The target is an N-acetyltransferase domain-containing protein from the Terrabacteria group.

Target sequence: MVPGNTDIANYSSFNNMVDRLNCSEVDEGFVPTTTLFYFKDSIIIGAVDIRHQLNDKLSNIGGHVGYGVAKSYRGKGYATILLEKALDELKTLNVEVVLMTCNPLNFASQTVMKKCGGYQIESYIKKNGKPVHRYHIPNTK

Starting nanobody, numbered sequentially along the chain: QVQLQESGGGLVQAGGSLRLSCAASGSISSRNMMGWYRQAPGKQREFVAISFGGRTMYAGSVKGRFTISRDNAKNTVYLQMNSLEPEDTAVYYCNVFKEGDIYWGQGTQVTVSA

Here is the predicted structure of the unmutated complex.
């Protein structure tokens, strides 16, 4: 197990932890990213992808943060923890308003965003006519 | 449902090498996180390596010795294990995140003799 963050206690095979994978290389059309992984009992059960900046695509769909938690681990607060850690990371990068997006039917994700101070902004309409809900989360010091 | 089948385990002397394979029963892309874990007798299962989005991460105890790779056309992930040590003795499991679920293989035994 590779410790990724000295602020994370109990970095062992038996403890909950969040580790990070930074990608400083940026291919054409990509942005700098950080990925944090949630370890539960030494198994990765969820992750959050943190885009340090937005390009045109991400400003409409995707935003600064995308996360996932394995289905059997949902409803236990892990998504909120991942989003809170992502907000902390983005704060160190001076991102004072965080953009997130989701499928309108993803009520769980929208609940997590609102718990973290998020509010809905104008939706984006895809080429197929289906909306993408978009949220701003204030992230000032 | 995704079914995973590990292979390539066995007995090897310390300093030796093994290559594990894990074949999936469905289409796998770089967006599906695939990983290797291991469990030694009397210990909890522990993280070894993952491949996700063209990126890799390794446990500190295996970094520089083990390499995860994948062939998405064959729906297969590999673990090349070099410079094996007795402490690497364990059952090795692969997994995949696909469609919001985690799927596990049944494991393959790796035994490293002193």
């Amino acid at each position: 197990m590779v410790p990724g963050n000295t602020d994370i206690a109990n970095y062992s095979s038996f403890n909950n932890m969040v580790d990070r994978l930074n990608c400083s290389e940026v291919d054409e059309g990509f942005v700098p990213t950080t990925t944090l992984f949630y370890f539960k009992d030494s198994i990765i059960i969820g992750a959050v992808d943190i885009r340090h900046q937005l390009n045109d695509k991400l400003s409409n769909i995707g935003g600064h943060v995308g996360y996932g938690v394995a289905k059997s681990y949902r409803g236990k607060g892990y998504a909120t923890i991942l989003l809170e850690k992502a907000l902390d990371e983005l704060k160190t990068l001076n991102v004072e308003v965080v953009l997130m997006t989701c499928n309108p039917l993803n009520f769980a994700s929208q609940t997590v965003m609102k718990k973290c101070g998020g509010y809905q902004i104008e939706s984006y309409i895809k080429k197929n006519g289906k909306p993408v809900h978009r949220y701003h989360i204030p992230n000032t010091k | 449902q995704v079914q995973l089948q590990e292979s390539g385990g066995g007995l090897v002397q310390a300093g030796g090498s093994l290559r594990l394979s894990c074949a999936a029963s469905g289409s796998i892309s770089s967006r599906n996180m695939m990983g290797w874990y291991r469990q030694a007798p009397g210990k909890q299962r522990e993280f070894v390596a993952i491949s996700f989005g063209g990126r890799t991460m390794y446990a500190g105890s295996v970094k520089g010795r083990f390499t995860i790779s994948r062939d998405n056309a064959k729906n297969t992930v590999y673990l090349q294990m070099n410079s094996l040590e007795p402490e690497d003795t364990a059952v090795y499991y692969c997994n995949v995140f696909k469609e919001g679920d985690i799927y596990w293989g049944q494991g393959t035994q790796v035994t490293v003799s002193a």

All structures and binding outcomes here are computed, not measured.

The first trial, Phe97Gly in CDR3, is predicted to loosen the binder's hold on the target. Phe97 rests against the target's Ile44, Ile45 and Ala70, and glycine, lacking a side chain, keeps no steady contact. The binder shifts, gaining a backbone hydrogen bond from its Glu99 to target Lys71 but losing one from its Gly100 to target Arg74. Uncovering the hydrophobic patch is the likely cost, and the starting design remains the parent sequence.

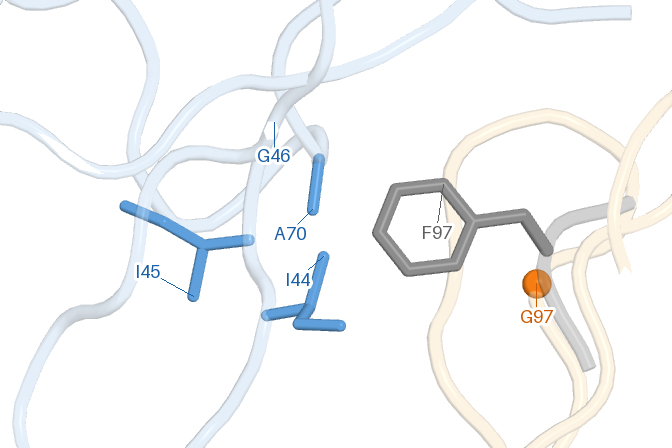
Phe97Gly beside target Ile44, Ile45 and Ala70, with the old side chain in gray, the new in orange and target residues in blue. Here and below, any dashes link polar atoms that lie close in one sampled model; the text goes by what most predictions agree on, which may be fewer bonds.

The Ile102Val variant, also in CDR3, looks in the model like a worse binder than the parent sequence. Isoleucine meets target Ile45 and Ala70, whereas valine, one carbon smaller, only grazes Ala70. The binder moves and again loses Gly100's bond to target Arg74. This patch appears to need the extra reach, so Ile102 stays.

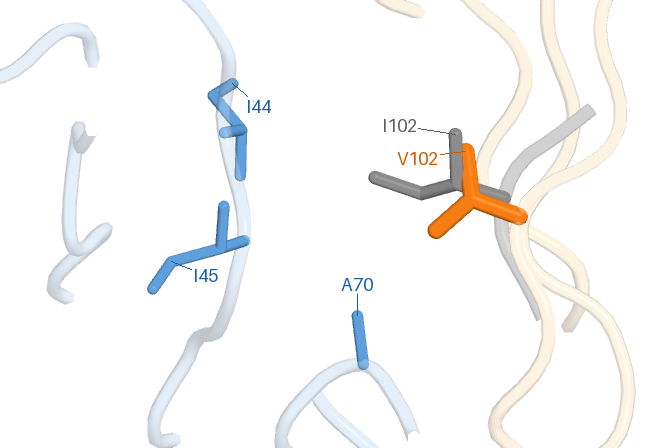
Ile102Val with target Ile44, Ile45 and Ala70.

With Phe52His in CDR2, predicted binding improves. Phenylalanine lies against target Phe37, while histidine sits against target Asp49 and hydrogen-bonds to it. The binder's Met33 also trades target Ile44 for Ala47. Histidine keeps a flat ring but adds nitrogens, which plausibly suits a spot where an aromatic surface borders a carboxylate. His52 enters the parent sequence.

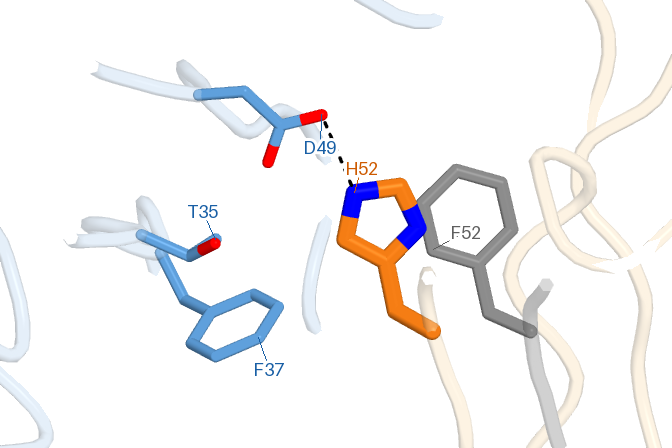
Phe52His with target Thr35, Phe37 and Asp49.

Against this new parent sequence, Gly54Asp in CDR2 likely ties on computed binding. Glycine has no lasting contact, aspartate forms a salt bridge with target Arg20, and the binder's His52 picks up target Phe37. A salt bridge may only repay the cost of stripping water from its charges, which could explain the tie. Gly54 is kept.

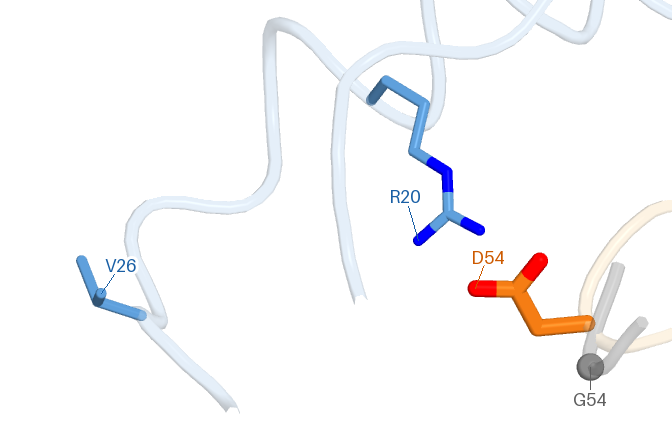
Gly54Asp with target Arg20 and Val26.

Arg55Ser, next door, seems to leave predicted affinity intact. Arginine touches target Thr33, hydrogen-bonds to Thr35 and forms a salt bridge with Asp49. Serine keeps none of this, though the binder's His52 again gains target Phe37. Arginine's contacts apparently contribute little on balance, but with no improvement the parent sequence is unchanged.

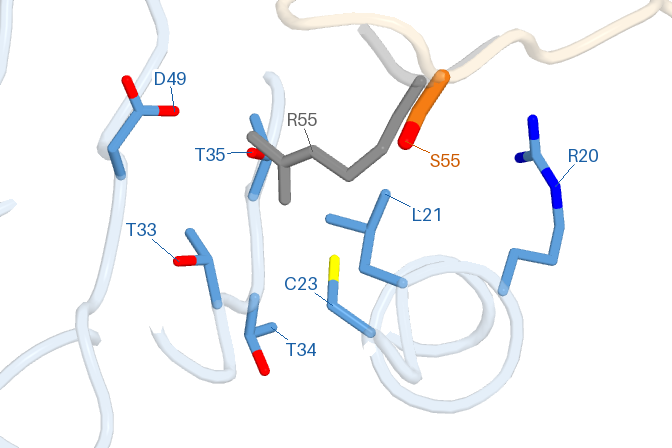
Arg55Ser with target Thr33, Thr35 and Asp49.

The model suggests that Tyr58Trp in CDR2 leaves affinity about where it was. Neither ring makes steady contact with the target, so the added bulk presumably has nothing to act on. The replacement is not carried forward.

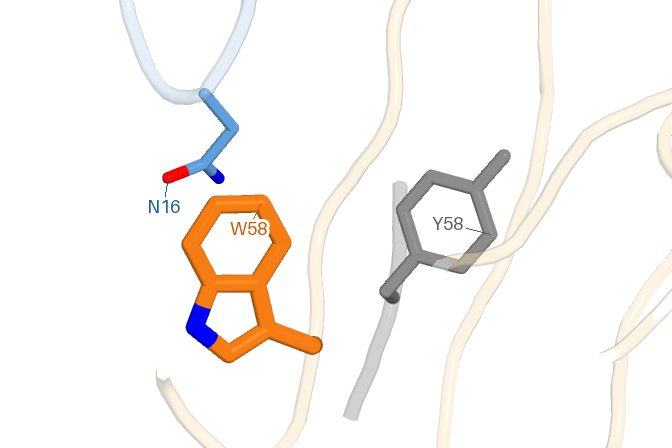
Tyr58Trp with target Asn16.

Ile50Phe, also in CDR2, is predicted to leave the binder's hold much looser. Both side chains touch target Phe37 and Ile44, but with phenylalanine the binder shifts. Its Met33 swaps target Ala47 for Ile44, and its His52 loses the hydrogen bond to target Asp49. The ring is probably too bulky for a space that isoleucine already fills, and Ile50 stays.

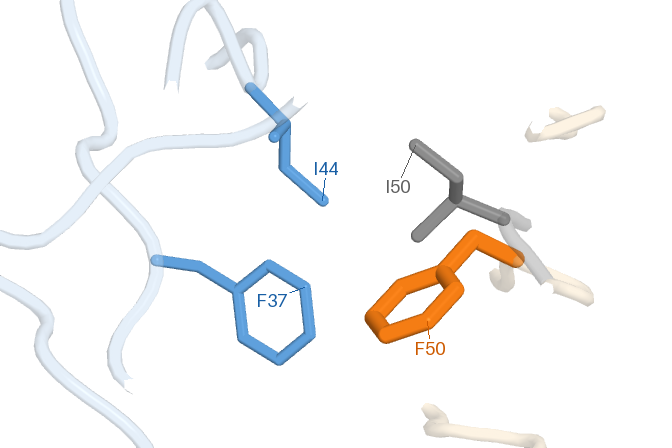
Ile50Phe with target Phe37 and Ile44.

The variant combining Met33Leu, Tyr58Trp and Gly100Tyr looks, as modelled, like a far worse binder than the parent sequence. In CDR1, Leu33 keeps methionine's contact with target Phe37 but not Ala47, while Trp58 still makes no steady contact. Tyr100 gives up glycine's backbone-to-backbone hydrogen bond with target Lys71, instead meeting Tyr67 and Gly68 and bonding through its backbone to Arg74. The binder shifts, its His52 and Arg55 lose their bonds to target Asp49, and its Phe47 leaves target Ile44. Since Tyr58Trp alone is neutral, suspicion falls on the other two replacements, though they cannot be separated. None is kept.

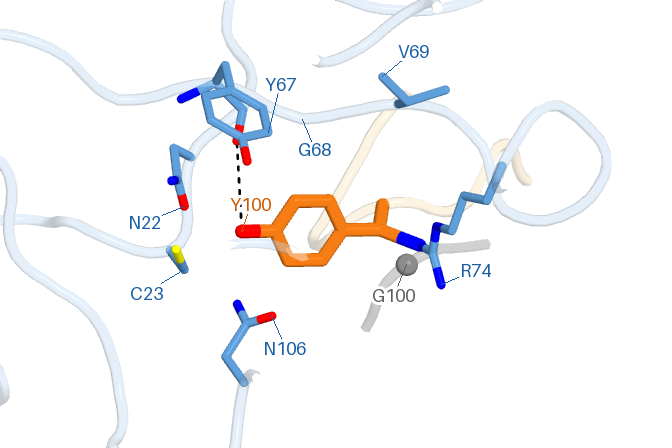
Gly100Tyr with target Tyr67, Gly68 and Arg74.

With Ile50Tyr, Phe97Arg and Gly100His together, predicted binding suffers severely. The variant cannot be placed on the target reliably, so there are no new contacts to read. Tyrosine may crowd target Phe37 and Ile44, arginine would bring charge to the hydrophobic patch that Phe97 covers, and histidine may disturb the backbone pairing with target Lys71. Any of these could matter, and the parent sequence stands.

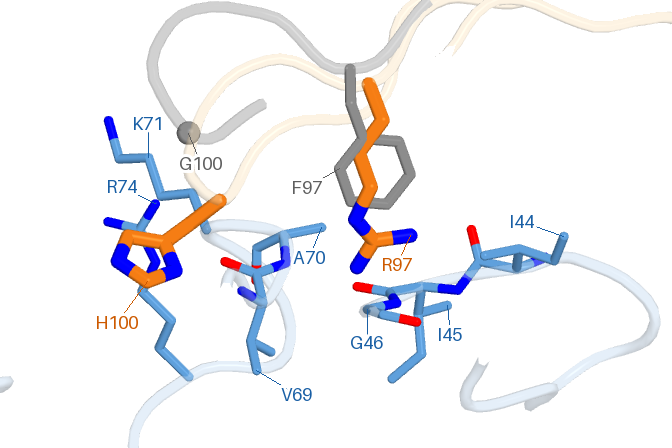
Phe97Arg and Gly100His, laid onto the parent sequence's pose, with target Ile44, Ile45, Ala70 and Lys71.

Against the parent sequence, the combination of Arg55Lys, Tyr58Glu and Phe97Met likely wins on computed binding. Lys55 gives up arginine's salt bridge to target Asp49, but hydrogen-bonds to Thr33 and Thr35 and lies along Tyr11 and Ser13. Glu58, like tyrosine, has no steady partner. Met97 keeps target Ile45 and Ala70 while releasing Ile44, which the binder's Met33 now reaches. The binder's framework Arg45 gains a backbone hydrogen bond to target Ser42, and its His52 meets target Phe37. Flexible methionine may let the surfaces settle together, but this trial cannot apportion credit. All three replacements join the parent sequence.

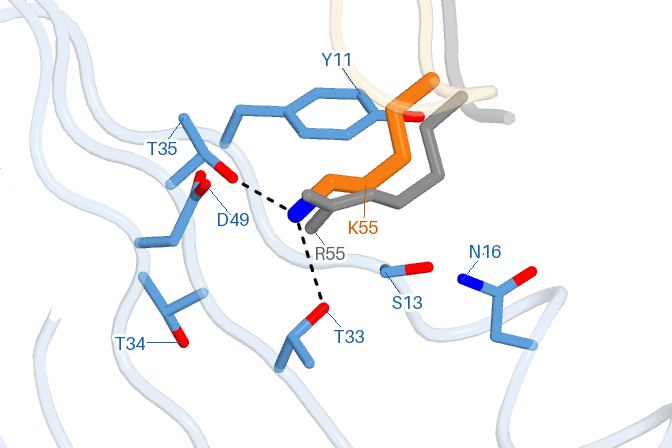
Arg55Lys with target Tyr11, Ser13, Thr33, Thr35 and Asp49.

Making Gly100Asp, Asp101Ser and Ile102Glu together in CDR3 seems to diminish predicted affinity sharply, and no trustworthy binding arrangement emerges. In the parent sequence, Gly100 pairs with the backbone of target Lys71, Asp101 forms a salt bridge with that lysine, and Ile102 touches target Ala70. Serine cannot supply the charge, glutamate is a poor match for alanine, and aspartate restricts the backbone more than glycine does. Their separate costs are unknown, and none is adopted.

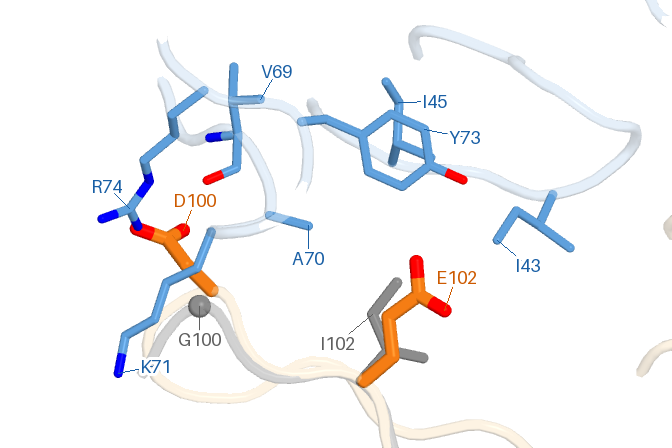
Gly100Asp and Ile102Glu, laid onto the parent sequence's pose, with target Ile45, Ala70 and Lys71.

The model suggests that Met57Ile in CDR2 leaves affinity lower than before. Methionine spans target Ala9, Tyr11, Phe37 and Phe39, while isoleucine retains only Phe37 and picks up Leu21. A shorter, branched side chain probably cannot thread among these aromatic rings, so Met57 stays.

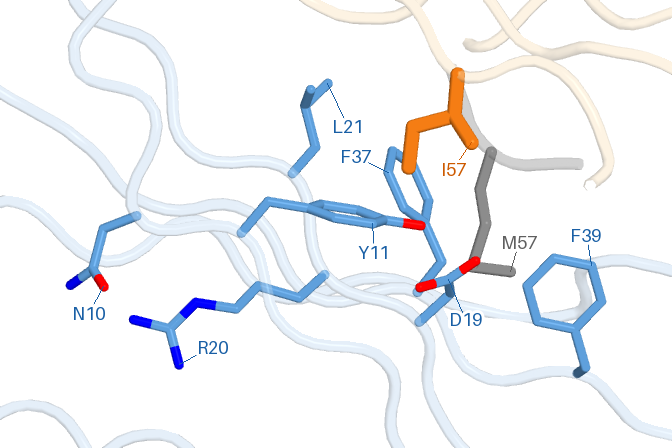
Met57Ile with target Tyr11, Leu21, Phe37 and Phe39.

Met97Val is predicted to loosen the hold relative to the parent sequence. Valine loses methionine's contacts with target Ile45 and Ala70, and the binder's Met33 loses target Ala47. Together with the glycine result, this suggests that position 97 needs length as well as hydrophobicity. Met97 is retained.

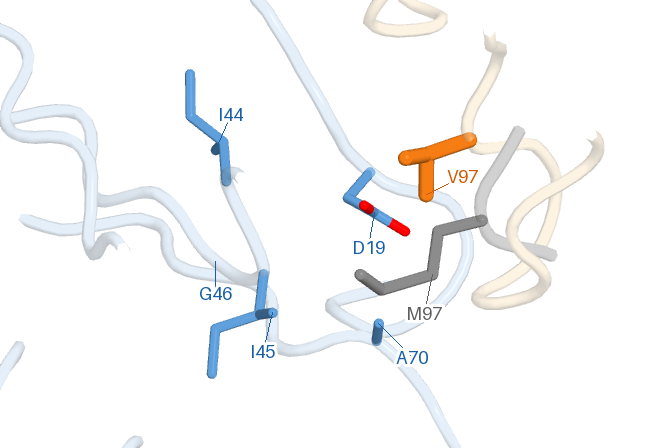
Met97Val with target Ile44, Ile45 and Ala70.

The Lys55Arg variant looks, by prediction, like neither a better nor a worse binder than the parent sequence. The binder shifts, and arginine leaves target Tyr11 and Ser13, touches Arg20 and Thr33, keeps the hydrogen bond to Thr35 and restores the salt bridge with Asp49. Because this reversal costs nothing evident, the earlier combined gain more likely comes from Met97, Glu58 or both. Lys55 stays.

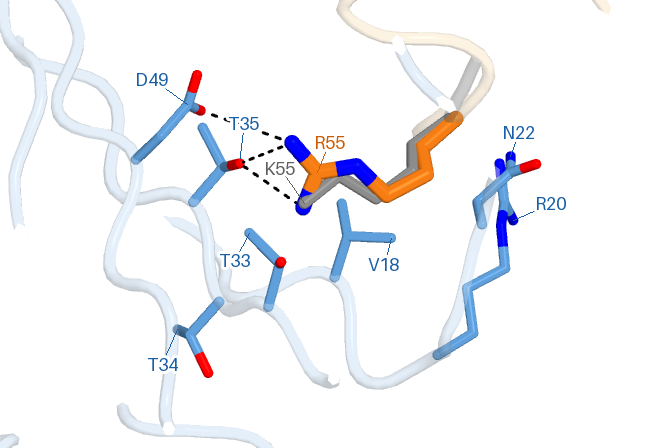
Lys55Arg, with the old binder laid onto the new pose, beside target Arg20, Thr33, Thr35 and Asp49.

With Glu99Tyr in CDR3, predicted binding suffers. Glu99 hydrogen-bonds through its backbone to target Lys71, whereas Tyr99 has no steady contact, though the binder's Lys55 gains target Leu21. Tyrosine has the same backbone atoms, so the contacts do not explain why the bond goes. A change in loop shape or the loss of negative charge may be responsible, and Glu99 is kept.

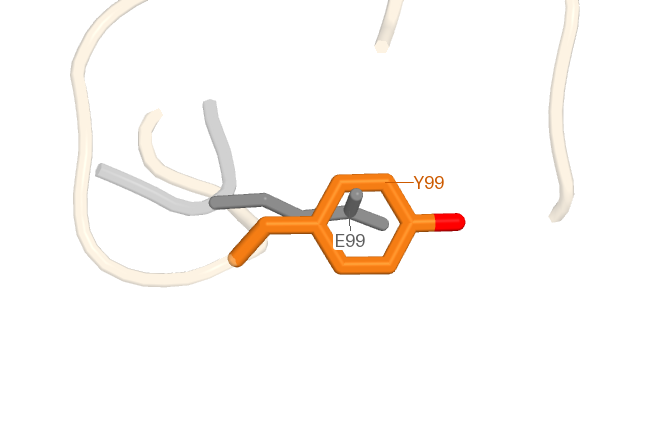
Glu99Tyr, with no target residue close enough to be drawn.

The best design overall carries Phe52His, Arg55Lys, Tyr58Glu and Phe97Met. It is predicted to bind far better than the starting nanobody, with a confidently modelled interface.

Final sequence: QVQLQESGGGLVQAGGSLRLSCAASGSISSRNMMGWYRQAPGKQREFVAISHGGKTMEAGSVKGRFTISRDNAKNTVYLQMNSLEPEDTAVYYCNVMKEGDIYWGQGTQVTVSA

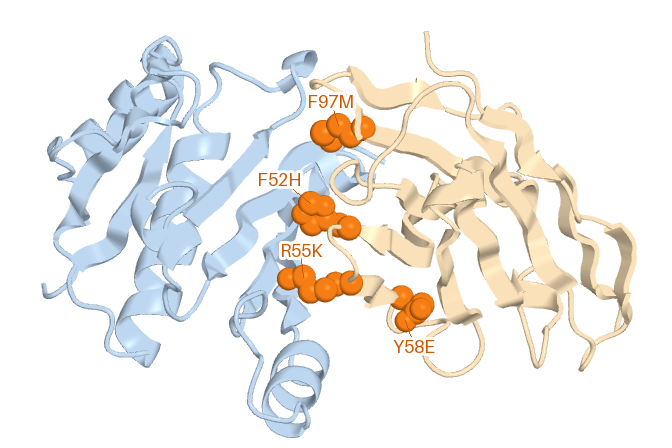
The final complex, with the target in pale blue, the binder in pale orange and side chains that differ from the start as orange spheres.

For this target, the predictions favor well-fitted hydrophobic side chains over the strand residues Phe37, Phe39, Ile44 and Ile45 and the adjoining Ala70. On the binder, that means isoleucine rather than an aromatic ring at 50, unbranched methionine at 57, a long nonpolar residue at 97 and isoleucine rather than valine at 102. The binder's Met33 and framework Tyr37, Arg45, Phe47 and Trp104 complete the contact surface, although none is tested alone.

Among polar contacts, the predictions favor histidine at 52, facing target Asp49, and keeping the binder's Glu99, Gly100 and Asp101 against target Lys71, though the evidence for the last two comes only from combined replacements. Binder positions 54, 55 and 58 tolerate the single replacements tried, and salt bridges from 54 or 55 bring no clear predicted gain. The main things to avoid are crowding position 50, shortening the hydrophobic side chains at 57, 97 and 102, and disrupting the CDR3 stretch that holds target Lys71.